# Side-chain edits in a minibinder designed against a cytochrome c-550-like protein

A tryptophan, set in a loop between two glycines, was the most distinctive residue of the site examined on the cytochrome c-550-like protein of Synechococcus sp. Two helical tyrosines and a second glycine-containing loop lay nearby. Every structure and outcome described here was predicted computationally, and none was measured.

Target sequence: RIDPYVSHYLRTTEPIELPWDAEGHMLTFTPEQLTDGKNRFQSACLNCHVGGSTLPAPNISLSLKDLRGATPPRDTIQALVEYQRDPRSYDGTEVSYGCRPVPPSWMDDEALRNLAAFILRAAQVAPGWGSNAIGGG

Starting 72-residue minibinder: SEEEREREETLRQLKEIREKLRRKVRDGEFDNPENVRARFKMIDELEKKAKRGEVTEEVEFYTFDLMLLMFQ

Backbone model:
Amino acid sequence: RIDPYVSHYLRTTEPIELPWDAEGHMLTFTPEQLTDGKNRFQSACLNCHVGGSTLPAPNISLSLKDLRGATPPRDTIQALVEYQRDPRSYDGTEVSYGCRPVPPSWMDDEALRNLAAFILRAAQVAPGWGSNAIGGG
Amino acid sequence: SEEEREREETLRQLKEIREKLRRKVRDGEFDNPENVRARFKMIDELEKKAKRGEVTEEVEFYTFDLMLLMFQ
Repeated sequence: RIDPYVSHYLRTTEPIELPWDAEGHMLTFTPEQLTDGKNRFQSACLNCHVGGSTLPAPNISLSLKDLRGATPPRDTIQALVEYQRDPRSYDGTEVSYGCRPVPPSWMDDEALRNLAAFILRAAQVAPGWGSNAIGGG
Repeated sequence: SEEEREREETLRQLKEIREKLRRKVRDGEFDNPENVRARFKMIDELEKKAKRGEVTEEVEFYTFDLMLLMFQ
């Protein structure tokens, strides 16, 4: 049915709304879209980001606090999609070489929105997402 | 007790995760040694919490994520 990760840890059994931008525009994501995002995160991101941490060393996590502290802030679907297409350093001043860009041939726009939705929803509700106590802070 | 069962189950899962990671290291199935060290450290922290009876939802979540990483 609904993936247990999505229903239990993301607390999502019905469609949810997530911010598209910082100007109040919202997008709706179904549990199925979050499941697609979860599967993509598992295959592309989980090696470095177990529980929302960032490896190899203590670093900026995917916690909601750390997403919001980026320049530009990365706590919206639009900002996460833009980051994933063209990763920048936390202060936004340089190209980041720690994260691989995700071109459209790898994930089209719909797929990348689902991935971003997974990250943002996990940052909002997953227990201990980005915790420094476990994740190497 | 229920708490003791949860603790023992979590410790069992972490043992399986650790054994799988050791096999991946032996077989060269990883991208760099710093990630490997960080993974073992994360397993150690979870194990420490579980041994103290602190099997919180956070500990369960991280253990689940590690199971996905190691056995998918």

The binder met the target mainly through its second and third helices. On helix 3, Phe61 lay among target Tyr5, Tyr9 and Trp129, while Tyr62 and Asp65 hydrogen-bonded to the target's loop backbone. Helix 2 ran past target Leu55, Pro56 and Ile134. Each trial was made on the running best and compared with it.

Trial 1. The combination p.Asn35Ile/p.Glu45Lys/p.Phe64Tyr ranked better than the start and became the running best. On helix 2, Glu45 had only grazed target Ala133, whereas Lys45 lay against target Ile134 and hydrogen-bonded to the backbone of Gly136. Ile35 offered target Pro56 a nonpolar partner in place of an amide, and Tyr64 kept the aromatic contacts with target Tyr5 and Tyr9. Two contacts with target Asn47 were lost elsewhere. The gain could not be assigned to any one edit.

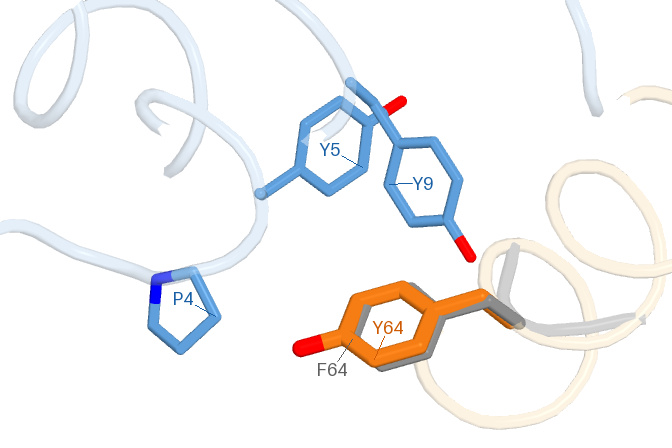
The p.Phe64Tyr edit is shown with the old side chain in gray, the new one in orange, and target Pro4, Tyr5 and Tyr9 in blue. Dashes in these pictures mark polar contacts in a single prediction; the text follows the consensus of the predictions, so the two can differ.

Trial 2. Computed binding went down with p.Glu60Ile/p.Leu69Ile, and neither edit was kept. Position 60 on helix 3 stayed at the fringe of target Tyr9. Ile69 retained the contact with target Leu46 and added Val50, but the binder's Lys45 hydrogen bond and the salt bridge from its Glu57 to target Arg11 disappeared. Two β-branched residues may also have suited the helix poorly.

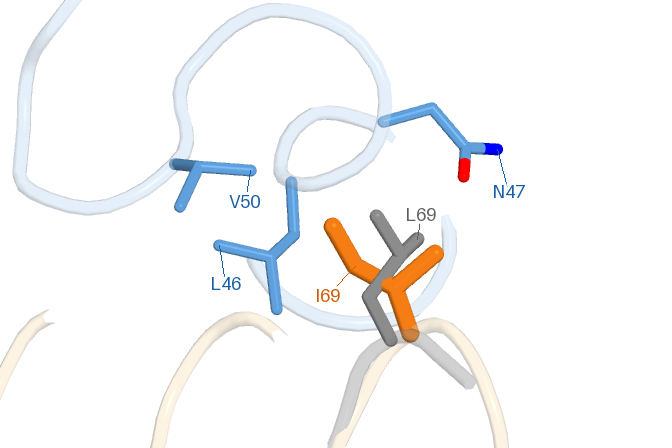
The p.Leu69Ile edit is shown beside target Leu46, Asn47 and Val50.

Trial 3. The single edit p.Met42Trp underperformed in silico and was set aside. Met42 on helix 2 had rested on target Val50. The indole also reached target Ser53, Leu55, Ile134 and Gly135, with hydrogen bonds to the backbone of the last two. However, binder Lys45 was rearranged and Arg39 lost a hydrogen bond to target Asn47, suggesting that the bulky ring gained contacts at its neighbors' expense.

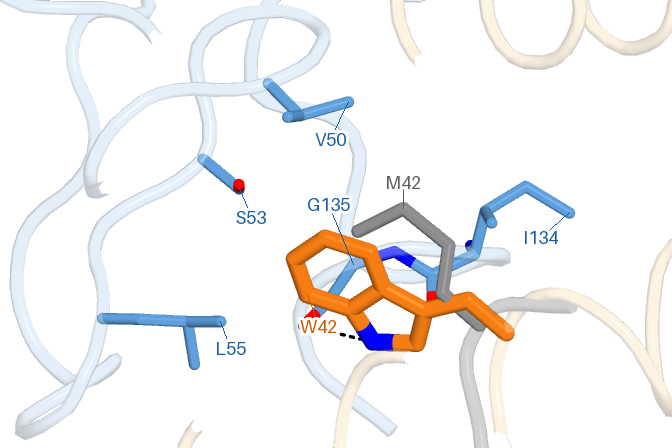
Target Val50, Ser53, Leu55, Ile134 and Gly135 are drawn around p.Met42Trp.

Trial 4. The edit p.Asp65His was predicted to destabilize the complex and was not retained. Like the aspartate, His65 hydrogen-bonded to target Tyr5 and the Gly51 backbone, and it added packing against target Leu46 and Gly51. Binder Leu68 lost touch with Tyr5. The contacts did not clearly explain the decline, although a carboxylate may be a better acceptor than an imidazole between a tyrosine hydroxyl and a backbone amide.

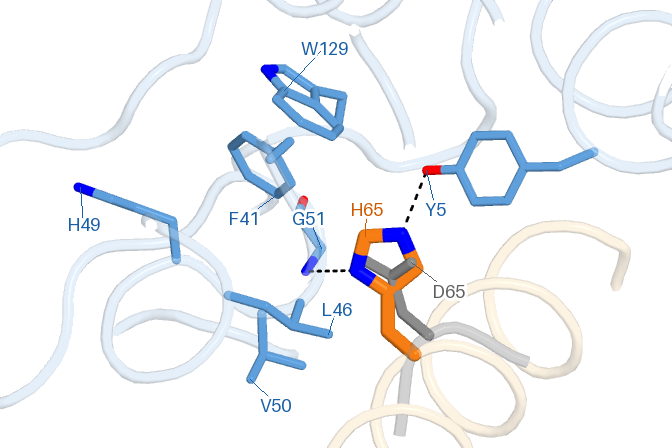
The p.Asp65His edit appears among target residues including Tyr5, Leu46, Gly51 and Trp129.

Trial 5. With p.Lys49Val the design ranked worse, so the lysine stayed. Lys49 on helix 2 had only brushed target Ile134, and the shorter valine made no persistent contact with the target. So small a contact hardly accounted for the result, and the lost charge or valine's lower helix propensity may have contributed.

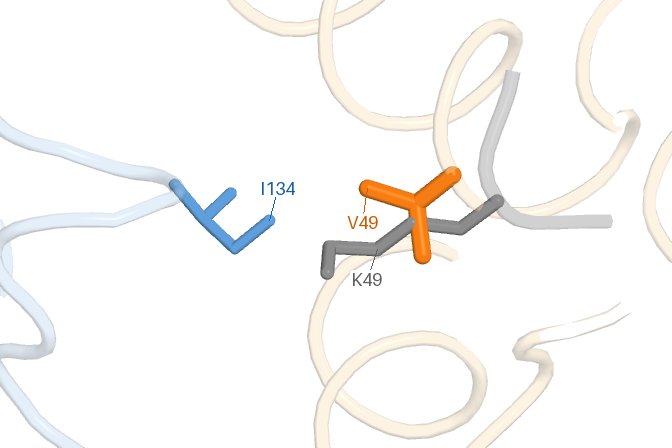
The p.Lys49Val edit is shown with target Ile134.

Trial 6. The pair p.Glu34Ile/p.Phe61His left computed binding about level and was not carried forward. Phe61 had contacted target Tyr5, Tyr9, Gly51, Ala126, Pro127 and Trp129. His61 kept the three aromatic partners and formed hydrogen bonds to Tyr5 and the Pro127 backbone. On helix 2, Ile34 settled against target Pro56, which the glutamate had scarcely reached. These gains may have offset the reduced packing at position 61.

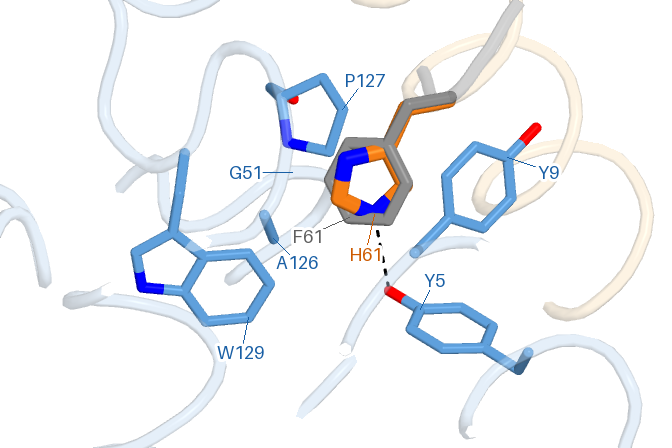
Target Tyr5, Tyr9, Gly51, Ala126, Pro127 and Trp129 are drawn around p.Phe61His.

Trial 7. Computed binding fell sharply with p.Glu58Trp/p.Leu68Asn, and both edits were discarded. Glu58 had fitted against target Gly128 and Ile134 and hydrogen-bonded to Ser131. The tryptophan lost that bond and lay on target Pro127, Ala133 and Ile134. Farther along helix 3, Asn68 only skimmed target Tyr5 and Gln42, against which the leucine had packed. Either the lost polar anchor or the lost nonpolar surface could have been responsible.

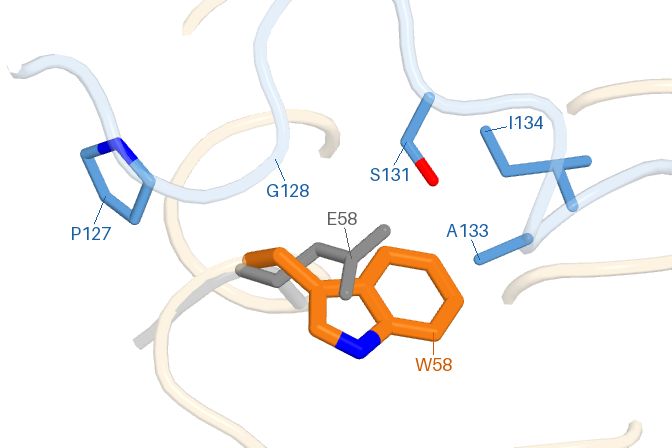
The p.Glu58Trp edit is shown with target Pro127, Gly128, Ser131, Ala133 and Ile134.

Trial 8. The p.Glu57Tyr variant underperformed the running best in silico and was dropped. Glu57 on helix 3 had formed a salt bridge with target Arg11 and touched Pro127. The tyrosine kept Pro127, added target His8 and Tyr9, and hydrogen-bonded to the His8 backbone. This apparently did not repay the loss of the ion pair and of the bond from binder Lys45 to target Gly136.

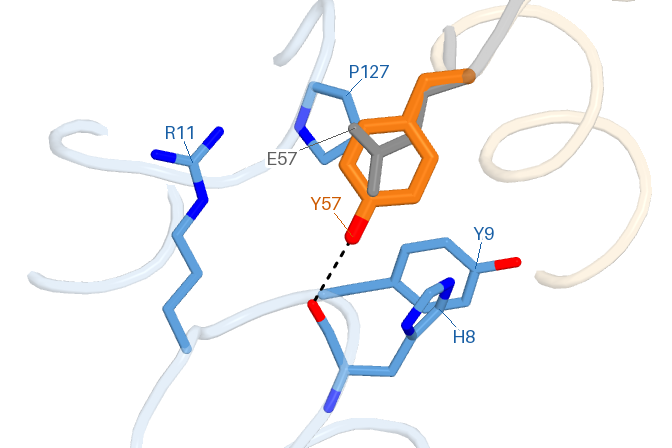
The p.Glu57Tyr edit appears beside target His8, Tyr9, Arg11 and Pro127.

Trial 9. The edit p.Ala38Asn was predicted to stabilize the complex slightly and entered the running best. Both side chains rested on target Leu55 from helix 2, and the amide made no new hydrogen bond to the target. Binder Leu69 regained contact with target Asn47, but the contacts at position 38 itself gave no clear reason for the small gain.

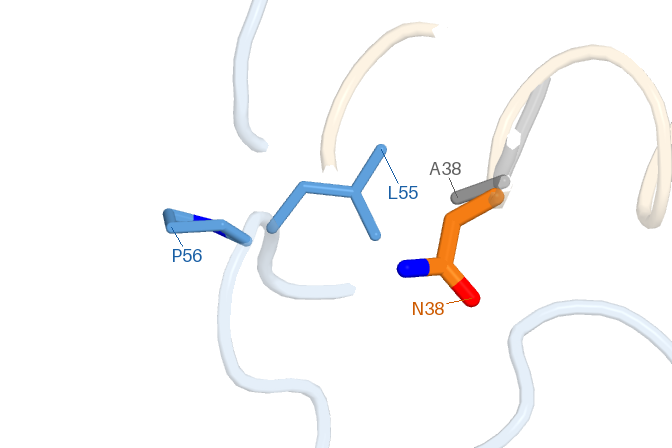
The p.Ala38Asn edit is shown with target Leu55 and Pro56.

Trial 10. Introducing p.Lys45Asn lowered computed binding, and Lys45 was retained. The lysine had lain along target Ile134, whereas the asparagine hardly reached it or Ala133. The methylene groups of lysine can act as a nonpolar surface, and a short polar amide probably could not replace them.

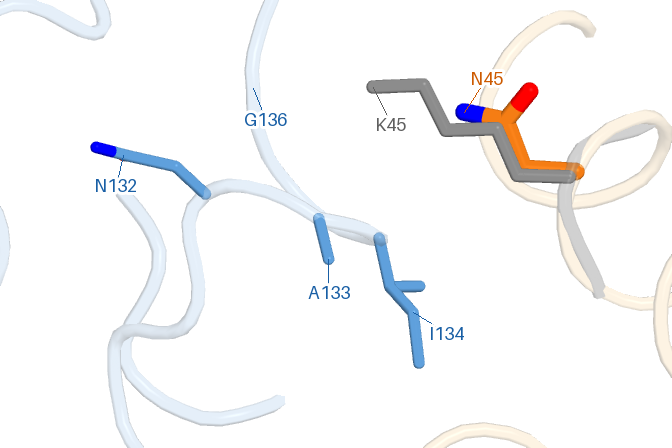
Target Asn132, Ala133, Ile134 and Gly136 are drawn near p.Lys45Asn.

Trial 11. The triple edit p.Lys45Leu/p.Glu57Gln/p.Asp65Met ranked far worse and was rejected. The binder could not be placed reliably on the target, so no new contacts could be described. The replaced residues had supplied, in order, packing on target Ile134, the salt bridge to Arg11, and hydrogen bonds to Tyr5 and Gly51. Methionine's inability to replace those hydrogen bonds was a plausible cause, but it was not tested alone.

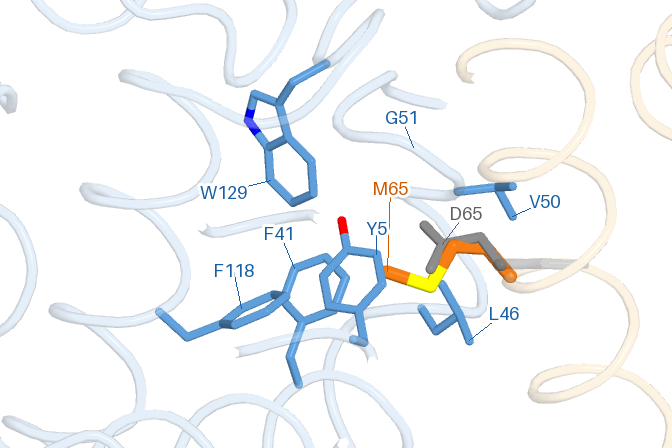
The p.Asp65Met edit is shown with target residues including Tyr5, Leu46, Val50, Gly51 and Trp129.

Trial 12. The ranking was essentially unchanged by p.Arg39Leu/p.Met42Ile, and the running best stood. Leu39 exchanged the arginine's hydrogen bonds to target Asn47 for nonpolar contact with Leu55. Ile42 kept target Ile134 but touched Gly135 instead of Val50. The Asn47 bonds therefore seemed replaceable, although opposing effects of the two helix 2 edits could not be excluded.

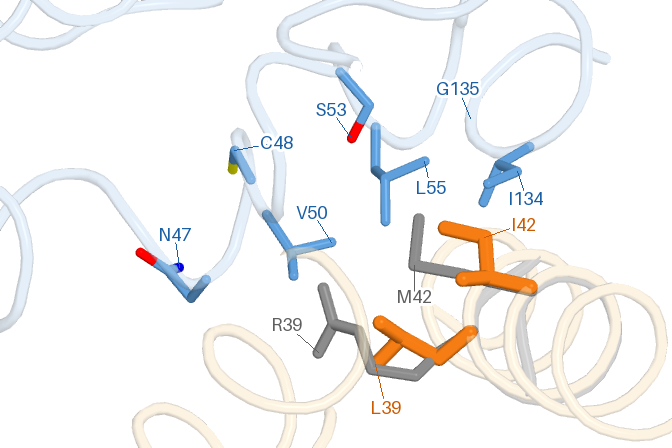
The p.Arg39Leu/p.Met42Ile edits appear with target residues including Asn47, Val50, Leu55, Ile134 and Gly135.

Trial 13. Computed binding went up slightly with p.Glu60Lys, which was carried forward. Neither side chain did more than graze target Tyr9, and binder Glu57 lost its salt bridge to target Arg11. Direct contacts thus did not explain the gain. Removing a negative charge from an acidic stretch of helix 3 may have helped, a benefit that the isoleucines of trial 2 could have masked.

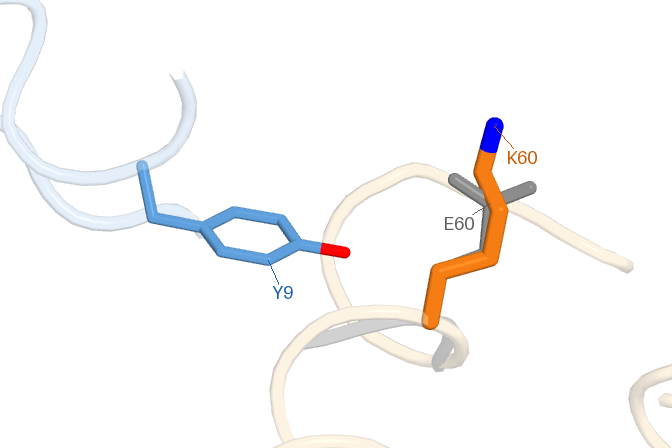
The p.Glu60Lys edit is shown with target Tyr9.

Trial 14. The set p.Leu46Ser/p.Tyr64Ile/p.Leu66Trp performed about as well as the running best in silico and was not adopted. Binder Ser46 largely withdrew from target Ile134, and Ile64 kept target Tyr5 but lost Tyr9. Trp66 lay on target Val50, as the leucine had. New contacts elsewhere, including a hydrogen bond from binder Asn38 to the backbone of target Ala57, may have balanced the losses.

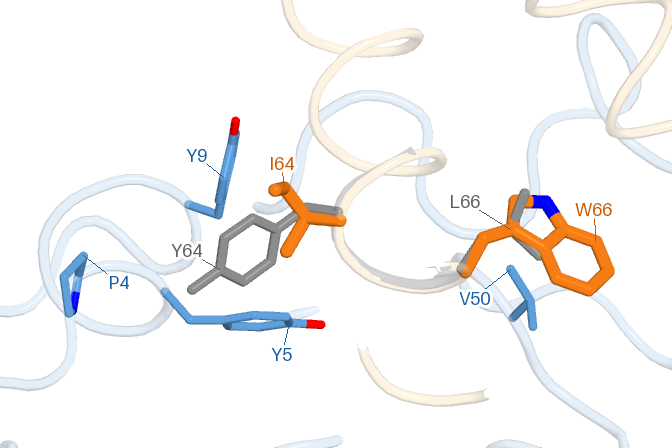
Target Pro4, Tyr5, Tyr9 and Val50 are drawn with p.Tyr64Ile/p.Leu66Trp.

Trial 15. The edit p.Glu16Ala made no appreciable difference to computed binding and was not kept. Position 16 lay on helix 1, where neither residue had a lasting contact with the target, consistent with a neutral result.

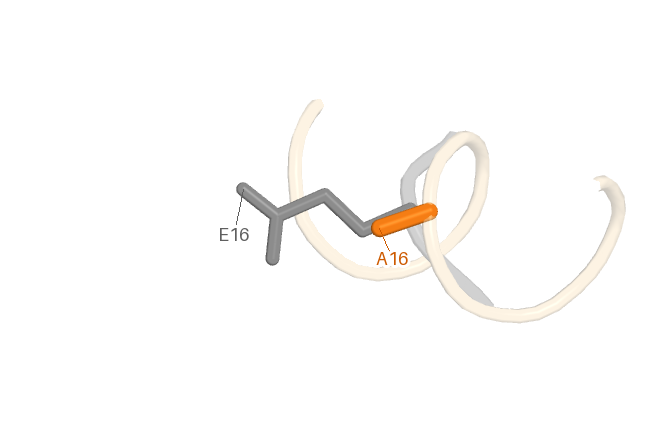
The p.Glu16Ala edit is shown with no target residue close enough to be drawn.

Trial 16. The pair p.Arg39Leu/p.Asp65Glu slightly outperformed the running best in silico and replaced it. Leu39 again traded hydrogen bonds to target Asn47 for contact with Leu55. Glu65 preserved the bonds to target Tyr5 and the Gly51 backbone while packing against Gly51 instead of Leu46, and binder Tyr62 gained packing on target Ser131. Unlike histidine and methionine, glutamate retained the carboxylate, which may be why it was accommodated. Neither edit was tested alone.

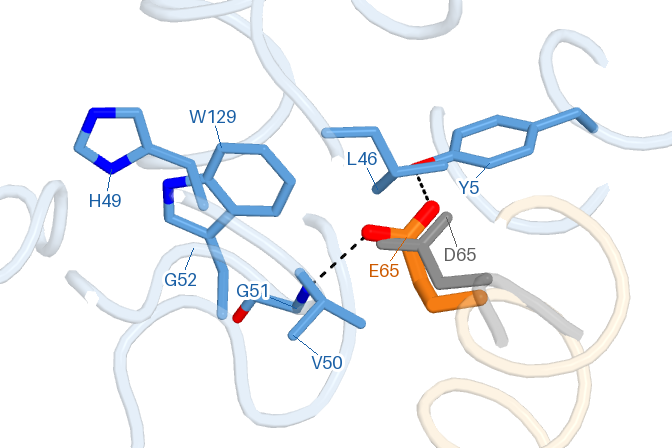
The p.Asp65Glu edit appears among target residues including Tyr5, Leu46, Gly51 and Trp129.

Trial 17. With p.Glu57Phe the design ranked about the same, and Glu57 remained. The glutamate had hydrogen-bonded to target His8 and touched Pro127, while the phenyl ring lay against both and against Tyr9. In contrast to trial 8, there was no salt bridge to target Arg11 to lose, which may explain why an aromatic residue was tolerated here.

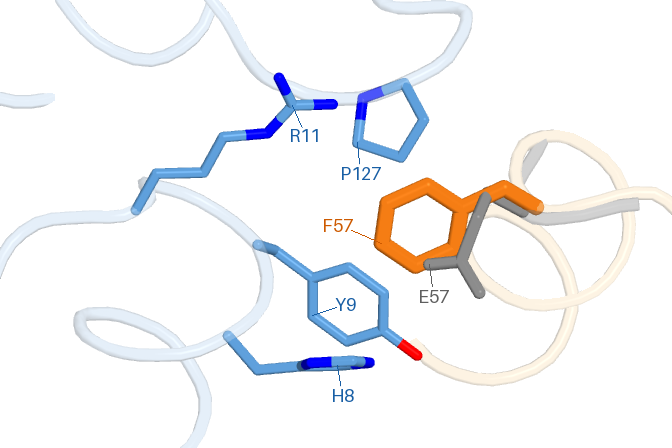
The p.Glu57Phe edit is shown beside target His8, Tyr9, Arg11 and Pro127.

Trial 18. The edit p.Lys60Val was predicted to leave the stability of the complex about unchanged and was not adopted. Valine, like lysine, made only glancing contact with target Tyr9, and the salt bridge from binder Glu57 to target Arg11 returned. This fitted the inference that the absence of glutamate mattered more at position 60 than a positive charge.

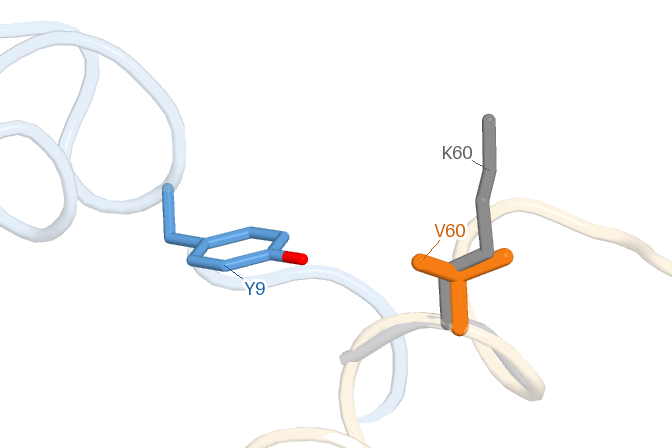
Target Tyr9 is drawn beside p.Lys60Val.

The overall best was the design from trial 16, which carried p.Asn35Ile/p.Ala38Asn/p.Arg39Leu/p.Glu45Lys/p.Glu60Lys/p.Phe64Tyr/p.Asp65Glu and ranked far better than the start, with a confidently predicted interface.

Final sequence: SEEEREREETLRQLKEIREKLRRKVRDGEFDNPEIVRNLFKMIDKLEKKAKRGEVTEEVKFYTYELMLLMFQ

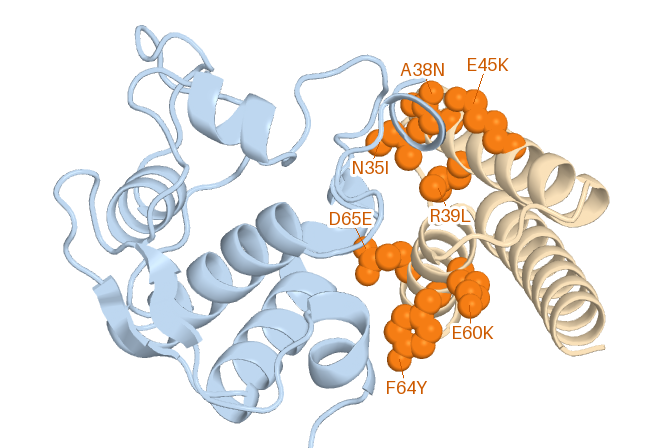
The whole final complex is shown with the target in pale blue, the binder in pale orange, and the side chains that differ from the start as orange spheres.

The predictions favored a binder whose helix 3 combined aromatic packing with hydrogen bonds to the target's glycine-rich loops. Phe61 sat among target Tyr5, Tyr9 and Trp129, with Tyr64 alongside the two tyrosines. Tyr62, which was never varied, bonded to the backbone of target Gly51, Gly128 and Ser131. Carboxylates were favored at position 65, facing target Tyr5 and Gly51, and, on the weaker evidence of a paired edit, at position 58, facing Ser131. Binder leucines 66, 68 and 69 covered target Val50, Tyr5 and Leu46, respectively.

On helix 2, the predictions favored aliphatic surface: Ile35 and Leu39 near target Leu55, Met42 on Val50, and the long chain of Lys45 with binder Leu46 on Ile134. At the margins, they slightly preferred asparagine to alanine at position 38 and lysine to glutamate at position 60, where valine served about as well.

The predictions disfavored tryptophan at binder position 42, histidine at 65, the shorter Asn45 and Val49, and tyrosine at 57 where it displaced a salt bridge. The largest computed losses came from combined edits that removed a hydrogen-bonding carboxylate together with a packing side chain. Larger residues that merely touched more of the target did not reliably improve predicted binding.